Q: The target is a DsbA family protein from Streptomyces.

Target sequence: MSDSSPARPAVVLDVWCELQCPDCRSALDDIRALRARYGDRLELRLRHFPLEKHKHAFAAAQAAEEAAEQGKVWPYVEAVLERVEELGREGEPFLVEVARELGLDAEEFDTALIDGRHILIVDADQAEGKAIGVTGTPTYVIGGERLDGGKSQEGLLRRIEETADRLLAEGTPTPTA

Starting binder sequence: SEYEEYDRFLRAVMKELKERYFYLRDQGASVEELEEQHRLMLEVGAELRRNAREIKREEEAARQ

Folding the sequences together gives this model.
């Protein structure tokens, strides 16, 4: 017996983010508010945009991909962003330590930061971000609309919520990339 | 051990492959060129993972 009911969130929100970015750290409150308000009806999807000026940003993006493989991407992203200065000082050892603290497979994490398995995904995200006009982090995409954090944070959250509410009322998930 | 020495060698090779990947990207290499370099990295990465399993087996055997 086949069940055709969707098991997926109705709306996808892409969050173009960089784990060494202080503005992404500041955006955690909005991310938490969105998760609390929408639950499984809104899927927050991490999109990588490592900034060249932050020397550990690319490695941190790879770490976030490994956390996604292990099922804890957002707890991992939040933990790293809350301690962004430690990432800046310590680099990859800090990334592995956070994984261990969250009960992830730290041995697999250490290997994943070295063996290149996530490099192409991170680089492809960055290239796509540039192609759609992302110039800073955080930047949000929902329903095909790009909303960047270079404007008021309060106004940005409201615009995201208004778009999500509209799409959910229409009853159709919005595919992203 | 021989597996630990090989691990250090493979990590050095991977470091060079990563540097080459970013060099090619910074020079404007095509998606196809970057994908090919990435395939080389995945081959070495698979060997790293296989060798890591042998190191783990040695450690487990040493406990017995």
């Amino acid at each position: 017996m086949s069940d055709s009911s969707p098991a997926r969130p109705a709306v996808v929100l892409d969050v173009w983010c960089e784990l060494q970015c202080p503005d992404c750290r500041s955006a955690l409150d909005d991310i938490r508010a969105l998760r609390a308000r929408y639950g499984d009806r809104l899927e927050l999807r991490l999109r990588h945009f490592p900034l060249e000026k932050h020397k550990h940003a690319f490695a941190a993006a790879q770490a976030a991909e490994e956390a996604a493989e292990q099922g804890k991407v957002w707890p991992y992203v939040e933990a790293v962003l809350e301690r962004v200065e430690e990432l800046g000082r310590e680099g990859e050892p800090f990334l592995v330590e956070v994984a261990r603290e969250l009960g992830l497979d730290a041995e697999e994490f250490d290997t994943a930061l070295i063996d290149g398995r996530h490099i192409l995904i991170v680089d492809a995200d960055q290239a796509e971000g540039k192609a759609i006009g992302v110039t800073g982090t955080p930047t949000y995409v929902i329903g095909g609309e790009r909303l960047d954090g270079g404007k008021s944070q309060e106004g940005l959250l409201r615009r995201i919520e208004e778009t999500a509410d509209r799409l959910l009322a229409e009853g159709t998930p919005t595919p992203t990339a | 051990s021989e597996y630990e020495e090989y691990d250090r060698f493979l990590r050095a090779v991977m470091k060079e492959l990563k540097e080459r990947y970013f060099y090619l990207r910074d020079q404007g290499a095509s998606v196809e060129e970057l994908e090919e370099q990435h395939r080389l990295m995945l081959e070495v990465g698979a060997e790293l993972r296989r060798n890591a399993r042998e190191i783990k087996r040695e450690e487990e055997a040493a406990r017995q």

A: The structures and outcomes described here are all computed by a model, and remain unverified by experiment.

Q: Is K18->V expected to give me a better binder than the starting design?

A: No, an equivalent one is predicted, so the start remains the current lead. The binder's K18, in its first helix, hydrogen-bonds to the backbone of target L113 and I114 and rests against I114 and I119. Valine cannot make those bonds and only grazes I119. New packing, of binder F22 on target I119 and binder K56 on target E107, may offset the loss.

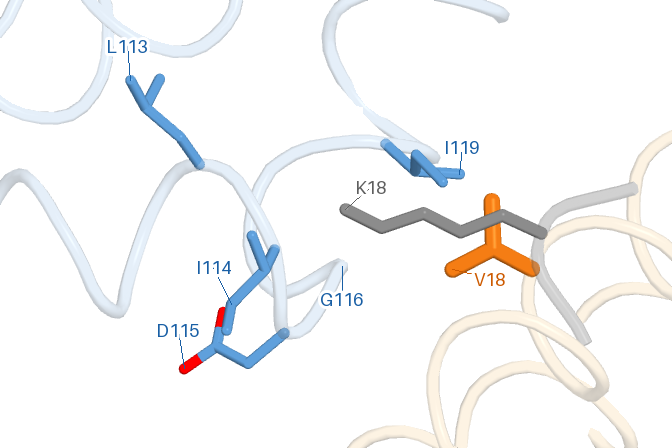
K18->V near target L113, I114 and I119, with the old side chain in gray, the new one in orange and target residues in blue. These views use one predicted model apiece and draw its polar contacts as dashes; the text counts only contacts that most of the models share.

Q: Would a design with L34->F, M41->A and R49->K bind better or worse than the current lead?

A: Far worse, by prediction. All three sit in the binder's second helix. In the lead, L34 brushes target D123, M41 packs against target I119, and R49 lies on target T111 and forms a salt bridge with D115. The model cannot place the variant reliably, so its contacts are unknown and no single substitution can be blamed.

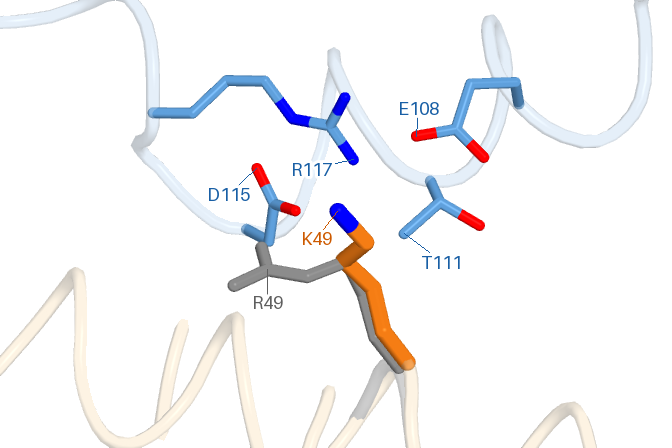
R49->K, with the variant laid onto the earlier design's pose, near target T111, D115 and R117.

Q: Is K56->A predicted to improve on the current lead?

A: No, the two come out roughly equal. The binder's K56, late in the second helix, forms a salt bridge with target E107, while alanine makes no lasting contact. That charge pair seems to contribute little, as is common for salt bridges exposed to water.

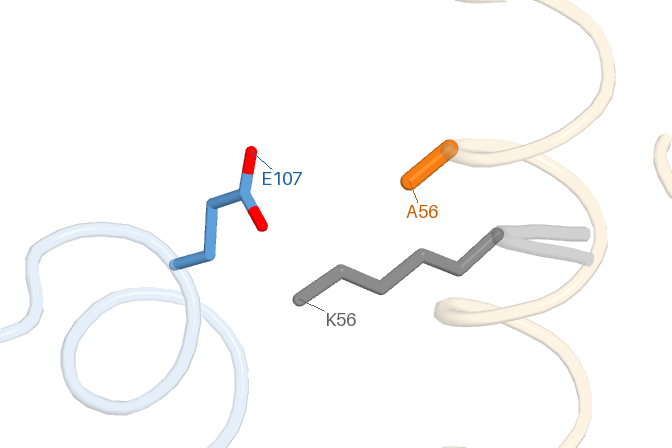
K56->A beside target E107.

Q: Does R25->E improve binding over the current lead?

A: No, predicted binding declines. From the first helix, the binder's R25 packs against target D123, forms a salt bridge with it and hydrogen-bonds to Q126. Glutamate loses all of this and puts a negative charge beside the negative D123. Lost attraction and new repulsion probably both count.

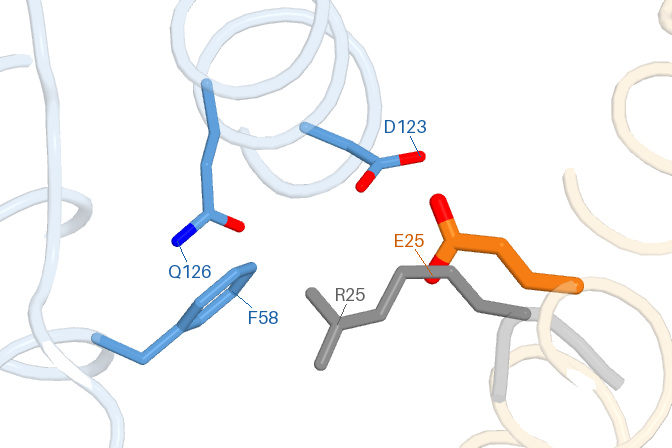
R25->E near target F58, D123 and Q126.

Q: How do E19->A, R39->A and M41->F together rate for affinity: positive, negative or null?

A: Negative, the model predicts. Binder positions 19 and 39 have no lasting target contact before or after. At 41, phenylalanine extends methionine's packing on target I119 to D115 and G116. Binder L48 gains contact with target T111, but binder Y21 stops packing on target D123. The bulky ring may shift how the helices sit, though its effect is not isolated.

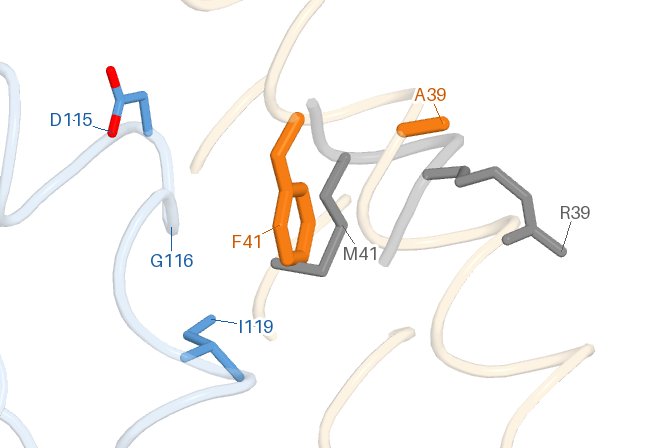
M41->F and R39->A, with target D115, G116 and I119.

Q: Would M14->L give me a better binder than I have now?

A: Yes, a better one is predicted, and it becomes the current lead. In the first helix, the binder's M14 packs against target D115. Leucine keeps that contact and adds target I114, although binder K18 loses its hydrogen bond to the I114 backbone. A branched, less flexible hydrophobic side chain plausibly fits better against the isoleucine.

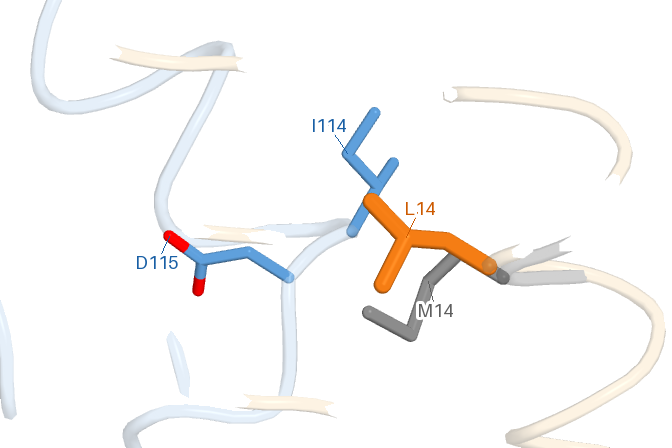
M14->L beside target I114 and D115.

Q: Would the R53->K design bind better or worse than the current lead?

A: Neither; the prediction is about the same. Neither residue at this second-helix position holds a contact with the target, and the substitution keeps the positive charge, so there is little reason to expect a change.

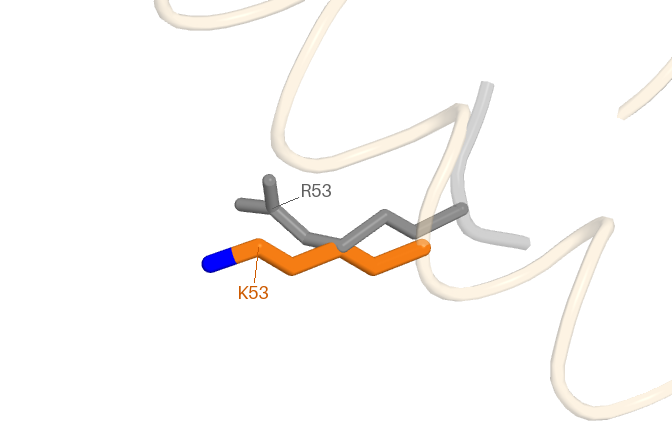
R53->K, with no target residue close enough to be drawn.

Q: Is K56->N a predicted improvement on the current lead?

A: No, it is roughly equal. The binder's asparagine replaces the salt bridge to target E107 with a hydrogen bond. Since alanine is also tolerated here, the model appears largely indifferent to this contact. The lead keeps its lysine.

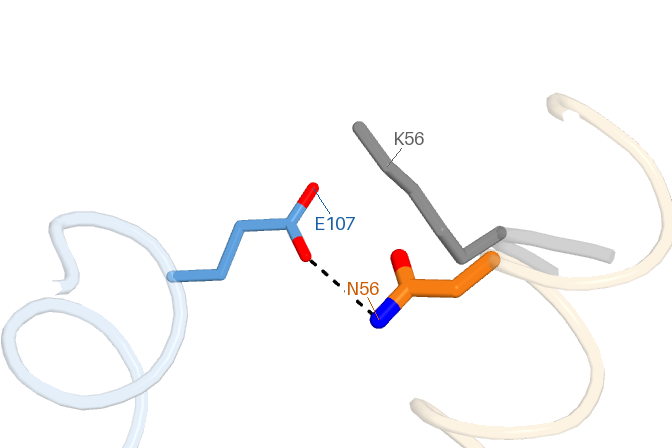
K56->N beside target E107.

Q: Compared with the current lead, do K18->M, F22->N and R25->Q improve binding?

A: No, computed binding declines. Along the binder's first helix, methionine at 18 packs on target I114 and I119, which lysine only skims in this lead. But asparagine at 22 hardly reaches target F58, where phenylalanine packs, and glutamine at 25 gives up the salt bridge to target D123, merely brushing it and F58. Those losses probably outweigh the added packing, though their shares cannot be separated.

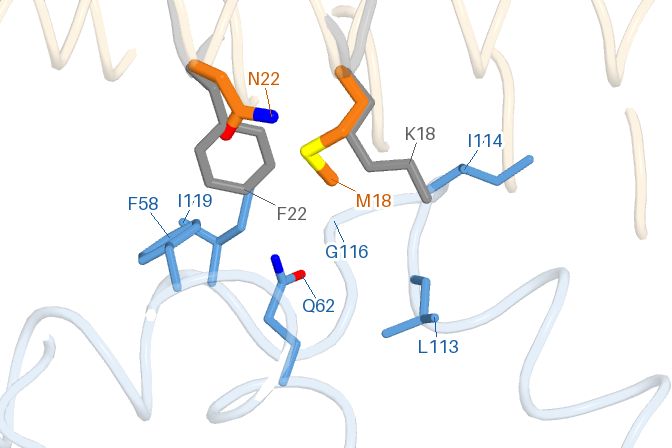
K18->M and F22->N, with the old binder laid onto the new pose, near target F58, I114 and I119.

Q: Is L48->V positive, negative or null for affinity?

A: Negative, in the prediction. The binder's L48 reaches from the second helix to pack against target T111 and I114. Valine, one carbon shorter, loses I114 and scarcely meets T111. The site seems to need leucine's reach, and valine's lower preference for helices may add to the cost.

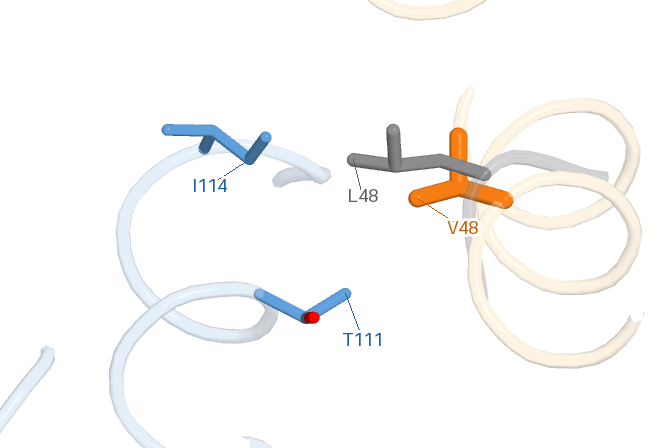
L48->V near target T111 and I114.

Q: Would ordering M41->V get me a better binder?

A: Yes, the model expects so, and this design becomes the current lead. The binder's methionine packs on target I119, whereas valine sits against G116 in a target loop. Binder K18 regains its hydrogen bond to the backbone of target I114, while binder R11 loses a salt bridge to target D110. Glycine has no side chain, so a compact hydrophobic residue may nestle against the loop. Size alone is no sure guide, since alanine and phenylalanine here both belong to poorer designs, albeit with other substitutions.

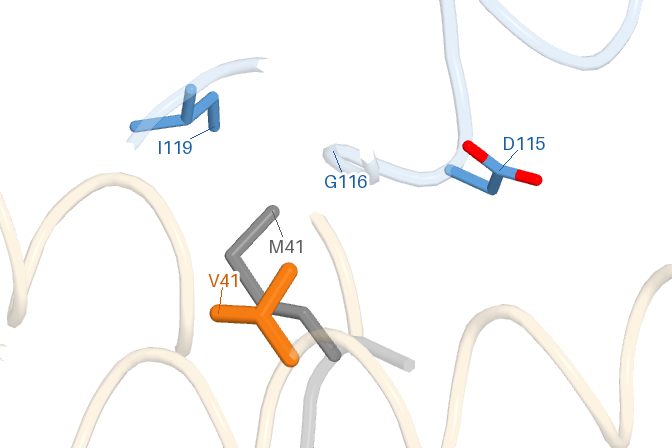
M41->V near target D115, G116 and I119.

Q: Would a design with Y21->L, R25->A and R49->M bind better or worse than the current lead?

A: Worse, according to the model. Leucine at binder position 21 keeps tyrosine's packing on target I119 and L120 but loses both the packing and the hydrogen bond with D123. Alanine at 25 drops the salt bridge to that same aspartate. Methionine at 49 packs on target T111 and I114 and removes a positive charge near R117, but sacrifices the salt bridge to D115. Binder L14 and V41 also lose their packing on target D115 and G116, respectively. Leaving both aspartates without these polar partners is a likely cause, though no substitution is singled out.

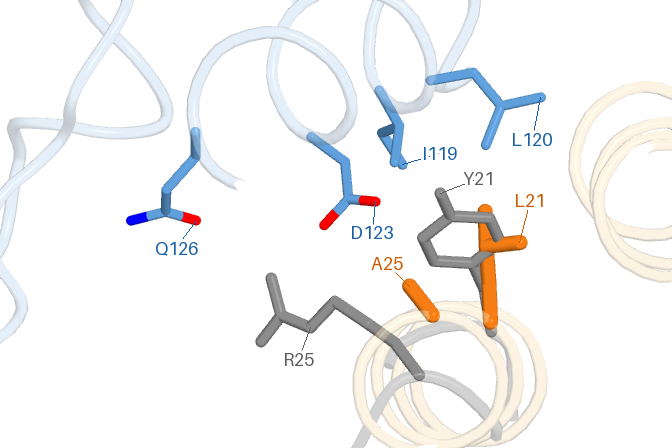
Y21->L and R25->A near target I119, L120, D123 and Q126.

Q: Is E19->A alone predicted to be an improvement on the current lead?

A: No, roughly equal, so the lead is unchanged. This first-helix position makes no lasting target contact with either side chain. That suggests the earlier decline with E19->A, R39->A and M41->F comes from one or both of the other substitutions, although that design builds on a different lead.

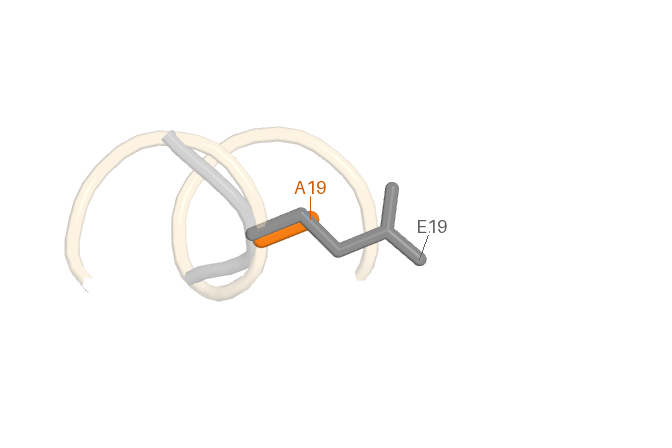
E19->A, with no target residue near enough to be shown.

Q: Does F22->R improve binding relative to the current lead?

A: No, predicted binding falls sharply. The binder's F22 packs against target F58 and I119, while arginine holds no contact at all. A charged, flexible side chain is probably a poor replacement for an aromatic ring on this hydrophobic patch, which also fits the decline in the design containing F22->N.

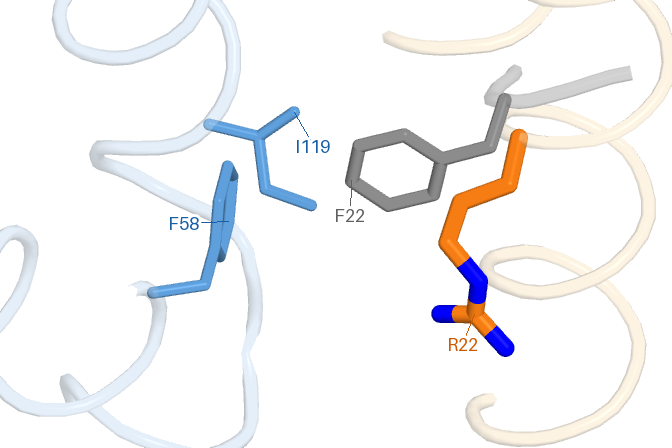
F22->R near target F58 and I119.

Q: How do R11->L, E19->A and E35->V together rate for affinity?

A: Positive, by prediction, and all three are carried forward. Before and after, binder position 11 in the first helix only grazes target I114, position 35 in the second only grazes target L120, and position 19 has no lasting contact. The contacts therefore do not explain the gain. E19->A is neutral alone, which points toward the other two, where hydrophobic residues replace charges near hydrophobic target residues, but neither is tried separately.

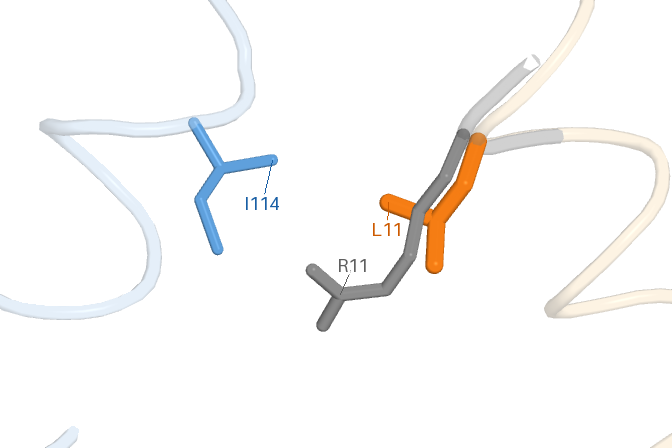
R11->L beside target I114.

Q: Which design is best overall?

A: The one carrying R11->L, M14->L, E19->A, E35->V and M41->V. It is predicted to bind far better than the start, and the model is confident of its interface.

Final binder sequence: SEYEEYDRFLLAVLKELKARYFYLRDQGASVEELVEQHRLVLEVGAELRRNAREIKREEEAARQ

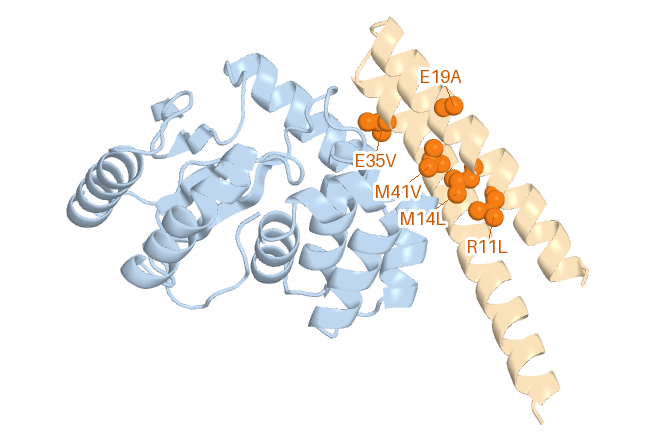
The whole final complex, with the target in pale blue, the binder in pale orange and side chains that differ from the start as orange spheres.

Q: What does this target want from a binder?

A: The predictions favor well-fitted hydrophobic side chains with polar partners for the target's aspartates. On the first helix, that means leucine at 14 against target I114 and D115, phenylalanine at 22 against F58 and I119, and arginine at 25 paired with D123. Binder Y21 combines both roles, packing on target I119 and L120 while hydrogen-bonding to D123.

On the second helix, they favor a compact valine at 41 against target G116 and leucine over valine at 48, although L48 is not among the final design's main contacts. Binder R49 pairs with target D115, but is only ever changed alongside other residues. Binder H38 hydrogen-bonds to the backbone of target G116, and binder L42 packs on target R117; neither is varied.

Binder positions 18, 19, 53 and 56 tolerate the single substitutions tried, so a hydrogen bond or salt bridge is not automatically valuable. The predictions argue against arginine at 22, a negative charge facing target D123, shortening L48 and, more tentatively, stripping the polar partners from target D115 and D123 together.